# Editing an antibody Fv against an Hpt domain-containing protein

The starting design is an antibody Fv that sits against the helices of its target, an Hpt domain-containing protein.

Target: MQDISPTVDFPYLEGFAAGDFVVIDAVLGLFCEQAQIWMALLETDGDQWIDAVHTIKGAARGIGAFPLGEACERAEAVGPAGIGAVRRALDAALLEVEAYRQGLAVRQA

Starting design: VH: QVQLQQSGAELVRPGTSVKVSCKASGYTFTDYFMEWIKQRPGQGLEWIGVIDPEDGRANYNEKFRVKATLTADKSSSTAYMQLSSLTSDDSAVYFCARDILDYWGQGTLVTVSA VL: DIVMTQAAPSVPVTPGESVSISCRSSKSVVNDGGENLLFWFLQRPGQSPQVLIYRASNRFSGVPDRFSGSGSGTAFTLRISRVEAEDVGVYYCMQSIQGPYTFGSGTRLEIK

A model of the two together, with the target as the first chain:
Amino acid sequence: MQDISPTVDFPYLEGFAAGDFVVIDAVLGLFCEQAQIWMALLETDGDQWIDAVHTIKGAARGIGAFPLGEACERAEAVGPAGIGAVRRALDAALLEVEAYRQGLAVRQA
Amino acid sequence: QVQLQQSGAELVRPGTSVKVSCKASGYTFTDYFMEWIKQRPGQGLEWIGVIDPEDGRANYNEKFRVKATLTADKSSSTAYMQLSSLTSDDSAVYFCARDILDYWGQGTLVTVSA
Amino acid sequence: DIVMTQAAPSVPVTPGESVSISCRSSKSVVNDGGENLLFWFLQRPGQSPQVLIYRASNRFSGVPDRFSGSGSGTAFTLRISRVEAEDVGVYYCMQSIQGPYTFGSGTRLEIK
């Protein structure tokens, strides 16, 4: 049971990318673009949320958004009851990613 | 200090409904799913379903989808389970449990008597 | 539904000795991260179940280290060393990889 995980573990992502901030920004940019599609899929009736949740899980773990990954895994197990938690965790991760990317754009030299 | 306090035993007639409560304390009620489990003598433990207290979304074991209705009241930190159209097969102890079942209520005995 | 099988309905034990309780699942309970979403619970007489082990091998807070879990995939074991009188009860395994969550039928630990 994890108890103190950051919404996005940017040191994890930085280590994975060997500190290449161009690569990091590109990966995070793709996440932001896909998040809009994912939010819409989570709102749809039927089974589309299932595939979306699976996809979000992989993306979340790839950028170090481990609480979002956990929410996705719970939703895969508990079904539609878990969709709300996924949406809230995705919103939180997106806010953190956008703030981090803004910091990269300023080039805090 | 996490505590789940369930309502008392119920003796009810077939065809009626009963509502069991589960009051949470010692943690932020809306941060964790609440789960419900049935235990009949000799039948072991059965998962009934789960609710997200933050938004009221619930999901059920298909076996209980028509039988059980889960709700939550954020203002009182209380989860509820209503069992409808009661039969003798519904006689059991019912537990609420937090999230990944790390904390359990004390159980509520429901007896359906003809 | 994933079927959880505890083949032994009871196991006798002499106080101070060790015992192992087995659990098998009809399907792998391993998640994408390689974790086994397998839990062990103890229900003492007249009490609610309490969690002992989560993710196959991790002791829950306050659980004595004489309880240990092992196994992976579809086969799991709970080991209790130096059994004490307070360990009497029914032990259940449970999977949480897939809804509905399902439990084994239980194994009663008996002092002989």

Every structure and binding outcome here is computed rather than measured. Numbering is sequential along each chain. Binder residues carry VH or VL, and all others belong to the target.

VH Glu35 and VH Asp99 form salt bridges with Arg74, while VH Asp52 and VH Asp55 pair with Arg88. Between them, the binder covers the stretch from Ala77 to Ala85, and VL loops reach Lys57, Glu70 and Glu73. Each variant is made from the baseline, the best design so far.

1. Is binding predicted to rise after VH Phe33Ile, VH Asp52Tyr and VH Asp99Asn? The phenylalanine rests on Arg74, Gly82 and Ala85, and the aspartates pair with Arg88 and Arg74. No, it falls sharply, leaving no reliable pose. Removing acids from both arginines is a plausible cause.

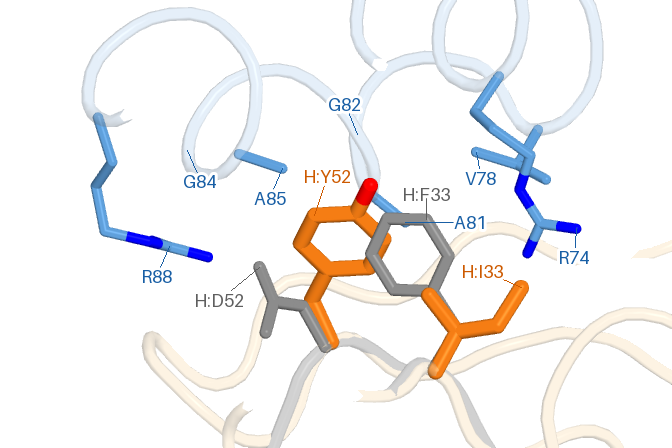
VH Phe33Ile and VH Asp52Tyr overlaid on the earlier pose near Arg74 and Arg88, with old side chains gray, new ones orange and target residues blue. Dashes in these pictures mark polar contacts in a single prediction; a bond that most other predictions lack is treated as absent in the text.

2. Do VH Asn59Leu, VL Asn31Tyr and VL Gly99Gln strengthen the hold on the target? The originals hydrogen-bond to the Val78 backbone, Glu73 and the Ala77 backbone, respectively. No, predicted binding gets much weaker. The pose is uncertain, but bulkier residues may disrupt these close polar contacts.

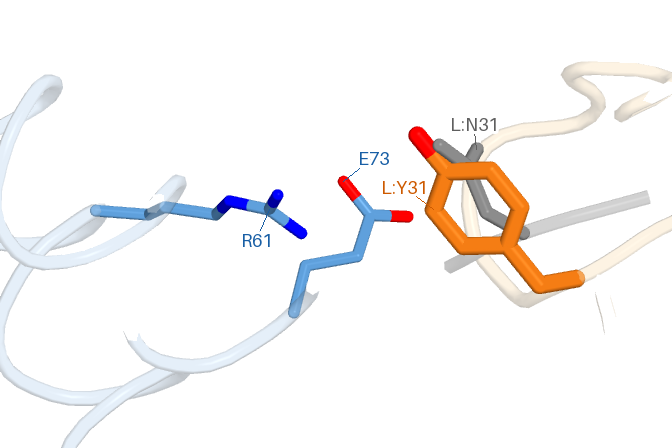
VL Asn31Tyr overlaid on the earlier pose near Arg61 and Glu73.

3. What should we expect from VH Arg57Val, VH Asn59Trp and VL Asp32Gln? The arginine lies against Ala81 and Ile83, the asparagine bonds to Val78, and the aspartate pairs with Lys57. Predicted binding is greatly impaired. Valine touches Ala81, tryptophan touches Val78 and glutamine bonds to His54. That apparently cannot replace the backbone hydrogen bond and the lost salt bridges from VL Asp32 and VH Asp55.

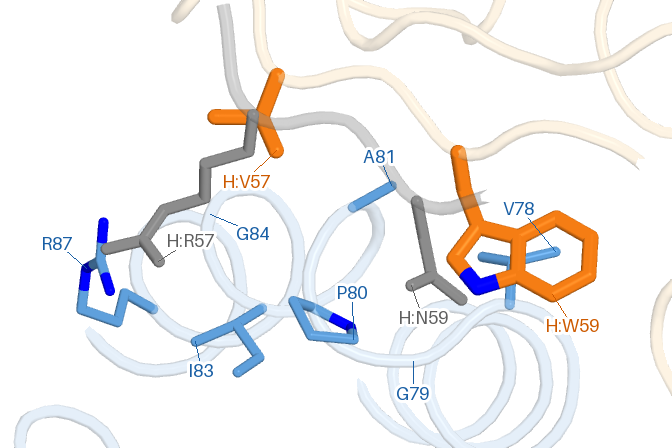
VH Asn59Trp and VH Arg57Val beside Val78 and Ala81.

4. Does computed binding rise after VH Asp52Tyr, VH Asp55Gly and VL Gly99Tyr? Both aspartates pair with Arg88, and the glycine bonds to Ala77, backbone to backbone. No, it drops steeply, with no dependable pose. Lost charge pairing or crowding at Ala77 could be responsible.

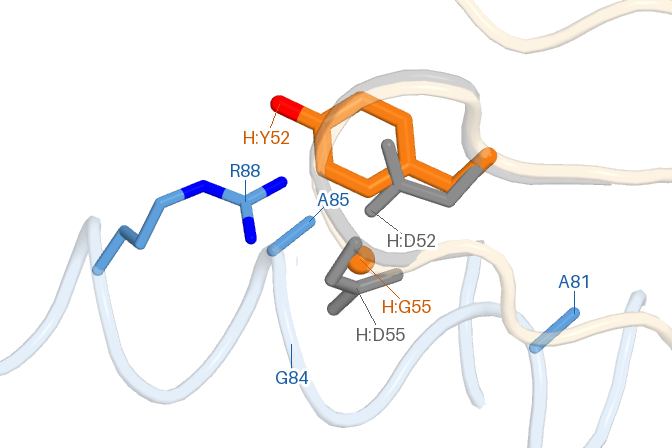
VH Asp52Tyr and VH Asp55Gly overlaid on the earlier pose near Arg88.

5. Does VH Arg57Lys, at the contact with Ala81 and Ile83, tighten the hold? No, modelled binding weakens. Lysine only grazes Pro80 and Ala81, and VH Asp55 loses Arg88. Since the charge is unchanged, arginine's reach and flat tip probably matter.

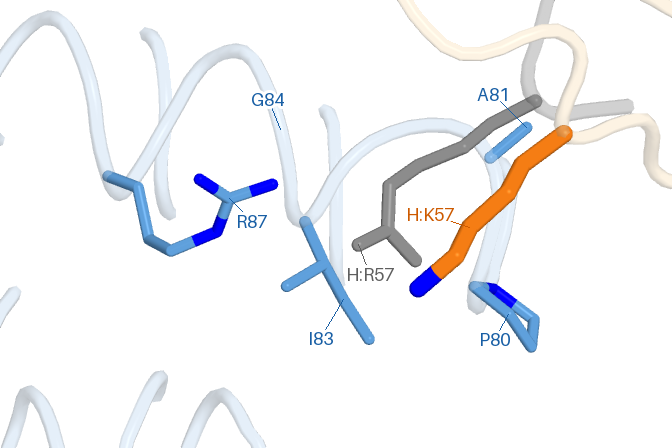
VH Arg57Lys beside Pro80, Ala81 and Ile83.

6. How should VL Phe60Glu, at a CDR-L2 position with no steady target contact, compare with the baseline? Predicted binding improves, and the edit is kept. Glutamate makes no lasting contact either, so the contacts do not explain the gain.

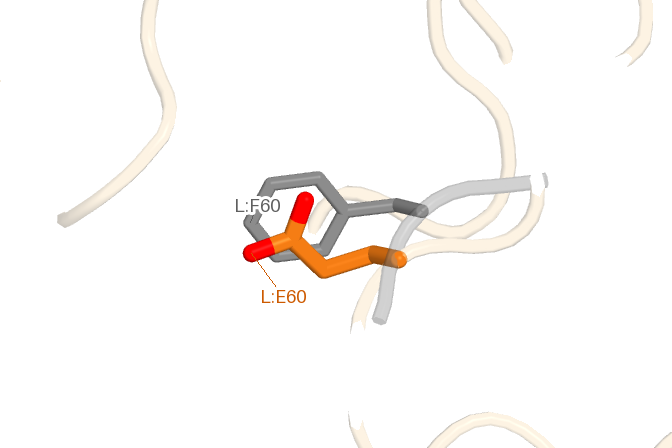
VL Phe60Glu, with no target residue close enough to draw.

7. Is binding expected to rise after VH Glu35Trp, VH Arg57Tyr and VL Ile97Lys? The glutamate pairs with Arg74, the arginine meets Ala81 and Ile83, and the isoleucine brushes Ala77. No, it falls a long way. No clear pose emerges, though a large ring replacing an acidic partner of Arg74 is one suspect.

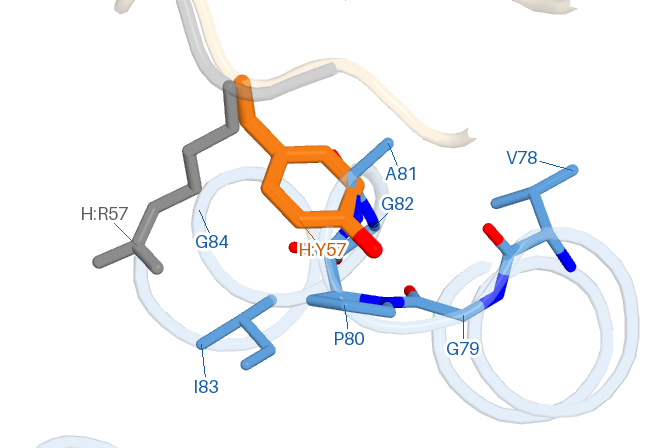
VH Arg57Tyr overlaid on the earlier pose near Ala81 and Ile83.

8. Does VH Phe33Leu, replacing the ring against Arg74, Gly82 and Ala85, strengthen binding? No, the prediction stays roughly where it was, and the baseline stands. Leucine retains only Arg74, while the links from VH Asp55 to Arg88 and VL Tyr101 to Arg74 disappear. The ring seems dispensable.

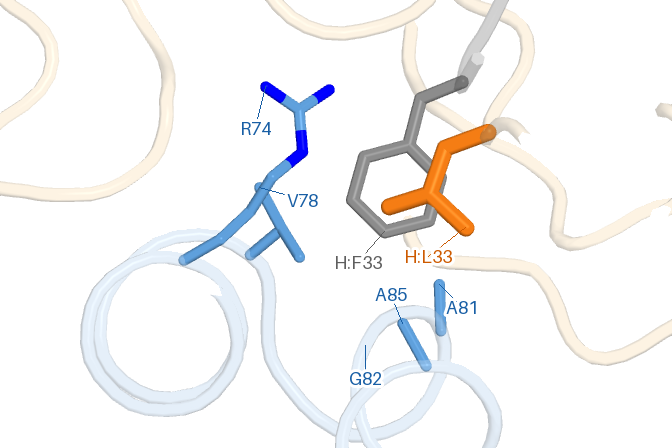
VH Phe33Leu beside Arg74, Gly82 and Ala85.

9. What is expected when VH Phe33Leu comes with VH Ile100Leu and VH Asp102Glu? The phenylalanine and isoleucine both touch Arg74, while the aspartate has no stable target partner. Computed binding improves, giving a new baseline. Both leucines meet Arg74, and VH Leu100 and VH Glu102 reach Met1, although the glutamate sits near the like-charged Asp3. Since VH Phe33Leu alone is neutral, the gain probably involves one or both CDR-H3 edits.

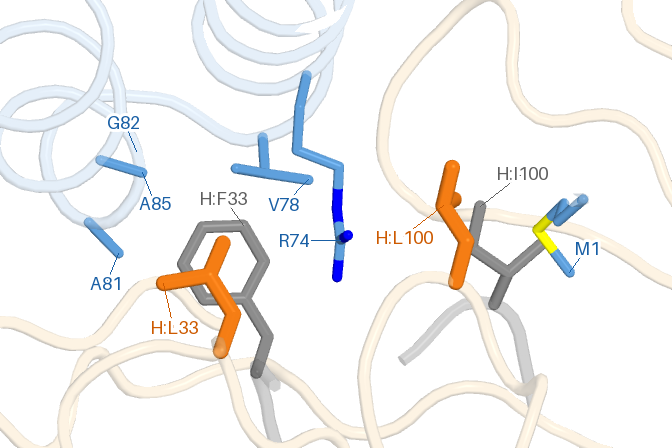
VH Phe33Leu and VH Ile100Leu with Met1 and Arg74.

10. Does predicted binding rise after VL Phe39Gln, which replaces a ring resting on Met1? No, it stays flat, and the edit is dropped. Glutamine hardly reaches Met1, suggesting that this contact contributes little.

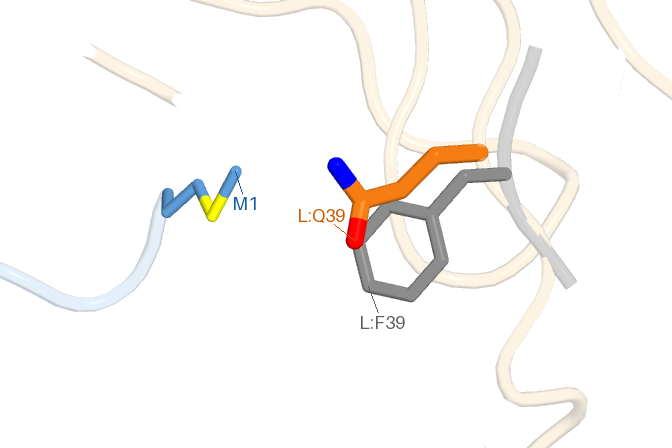
VL Phe39Gln beside Met1.

11. Do VH Arg57Tyr, VL Asn31Lys and VL Tyr101Trp strengthen the hold? The arginine touches Ala81, the asparagine bonds to Glu73, and the tyrosine bonds to Arg74 while leaning on Val78. No, modelled binding gets far weaker, without a trustworthy pose. Disturbed hydrogen bonds and added bulk may both contribute.

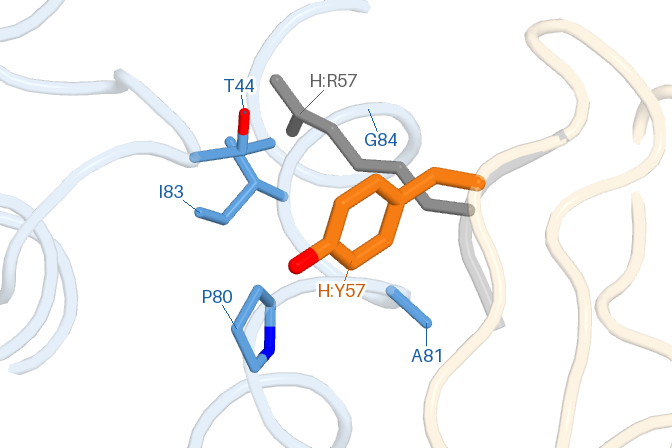
VH Arg57Tyr near Pro80, Ala81 and Ile83.

12. How should VH Asp99Gly, VH Tyr103His and VL Gly33Pro fare? In this baseline the aspartate and tyrosine lie near Asp3, and the glycine brushes Arg61. Predicted binding is impaired. The new glycine grazes Arg74, histidine has no steady contact, and proline rests on Arg61. Losing an acid that can pair with Arg74, or altering loop flexibility, may be the cost.

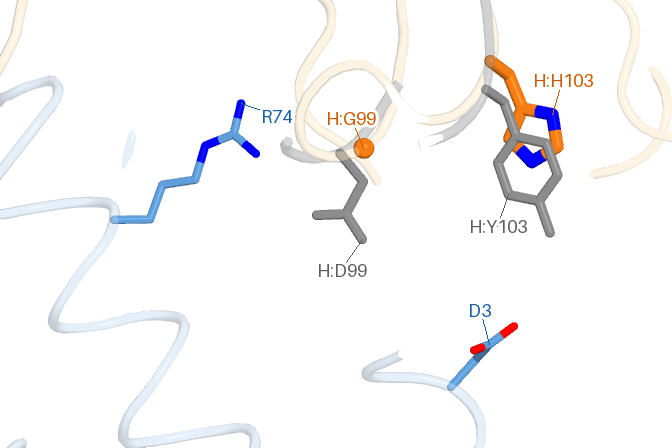
VH Asp99Gly and VH Tyr103His with Asp3 and Arg74.

13. Is binding predicted to rise after VH Glu35Asp and VL Gly33Ala? The glutamate pairs with Arg74, and the glycine skims Arg61. Yes, it rises, and both edits join the baseline. The contacts are unchanged and offer no explanation. A shorter acid may fit better, or alanine may steady its loop.

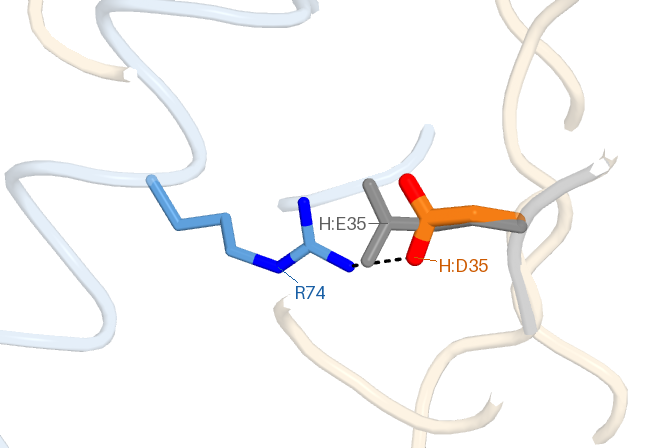
VH Glu35Asp beside Arg74.

14. Do VH Tyr32Asn, VH Asp52Val and VH Arg57Tyr tighten binding? The originals graze Asp3, pair with Arg88 and touch Ala81, respectively. No, computed binding weakens greatly, and the pose is unresolved. Losing two CDR-H2 contacts together is a likely reason.

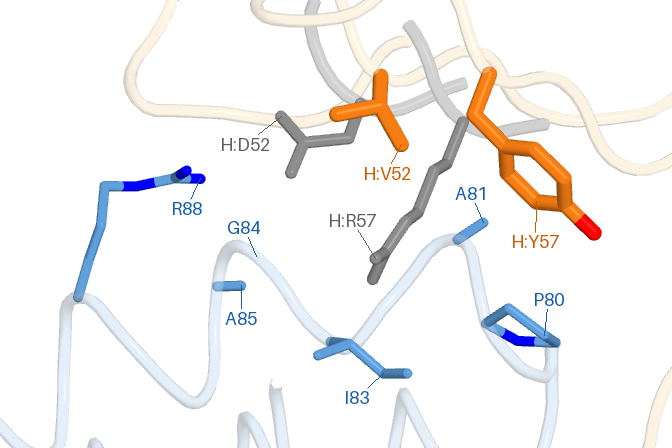
VH Arg57Tyr and VH Asp52Val near Ala81 and Arg88.

15. What should follow from VH Asp52Asn, which neutralizes a partner of Arg88? Predicted binding is impaired. Asparagine only brushes Ala81, Gly84 and Ala85, while VH Asp31 and VH Glu54 take up Arg88. Because the shape scarcely changes, charge at this exact position seems important.

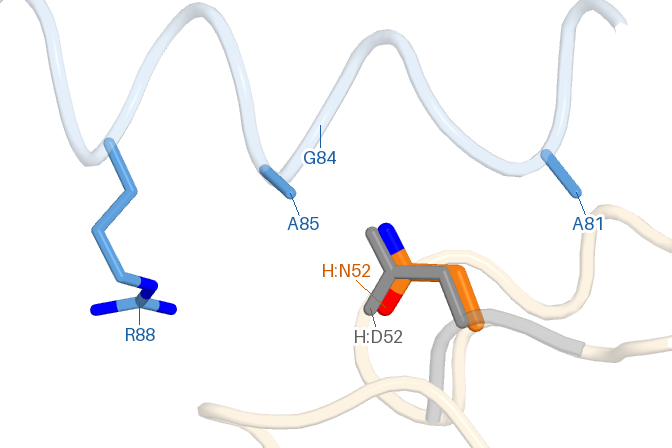
VH Asp52Asn beside Ala85 and Arg88.

16. Does modelled binding rise after VH Asp99His, VL Ile97Pro and VL Tyr101Phe? The aspartate now pairs with Arg74, the isoleucine skims Ala77, and the tyrosine hydrogen-bonds to Arg74. No, it falls sharply. Histidine lies against Arg74, proline skims Ala77, and phenylalanine touches Ala77 and Val78. VH Asp35 also loses its salt bridge, so stripping polar partners from Arg74 probably explains the fall.

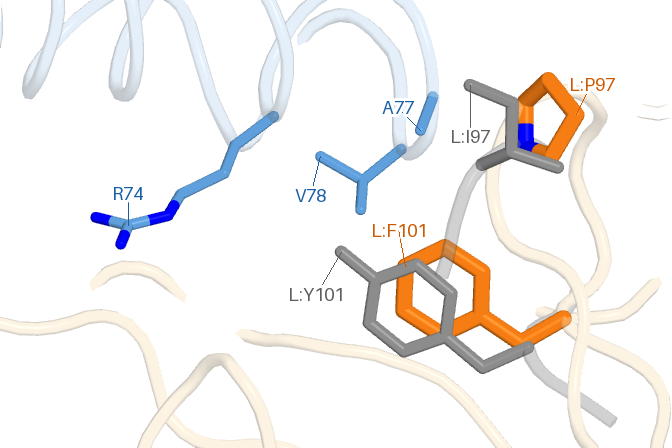
VL Tyr101Phe and VL Ile97Pro with Arg74, Ala77 and Val78.

17. Do VH Glu54Asp, VL Ala33Gly and VL Leu37Arg strengthen the hold? The originals rest on Arg88, graze Arg61 and touch Glu73, respectively. No, predicted binding stays about level, and the baseline stands. Aspartate pairs with Arg88, glycine still grazes Arg61, and arginine bridges Glu70 and Glu73. The new salt bridges may barely repay the cost of shedding water, or the return to glycine may offset them.

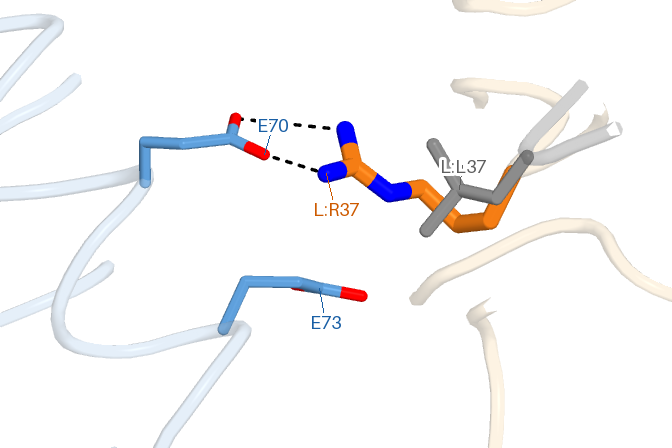
VL Leu37Arg beside Glu70 and Glu73.

The best design is variant 13, predicted to bind far better than the start. It carries VH Phe33Leu, VH Glu35Asp, VH Ile100Leu, VH Asp102Glu, VL Gly33Ala and VL Phe60Glu.

Final design: VH: QVQLQQSGAELVRPGTSVKVSCKASGYTFTDYLMDWIKQRPGQGLEWIGVIDPEDGRANYNEKFRVKATLTADKSSSTAYMQLSSLTSDDSAVYFCARDLLEYWGQGTLVTVSA VL: DIVMTQAAPSVPVTPGESVSISCRSSKSVVNDAGENLLFWFLQRPGQSPQVLIYRASNRESGVPDRFSGSGSGTAFTLRISRVEAEDVGVYYCMQSIQGPYTFGSGTRLEIK

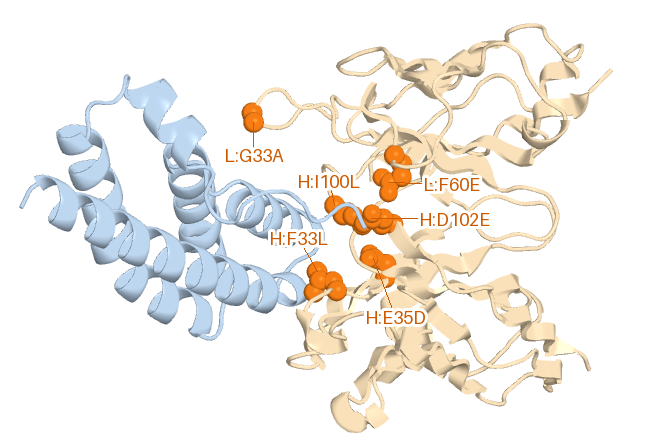
The final complex, with the target pale blue, the binder pale orange and side chains that differ from the start as orange spheres.

The predictions favor surrounding Arg74 with acids at VH 35 and VH 99, hydrophobic side chains at VH 33 and VH 100, and the hydroxyl of VL Tyr101. Single edits support aspartate at VH 52 for Arg88 and arginine at VH 57 against Ala81. Combined edits suggest, less firmly, keeping the compact hydrogen-bonding residues VH Asn59, VL Asn31 and VL Gly99, along with VL Asp32 opposite Lys57.

The predicted gains come from conservative edits in and around this interface, plus one edit away from the contacts. The predictions argue against neutralizing the central acids, putting bulky residues at backbone contacts, or assuming that extra salt bridges will tighten binding.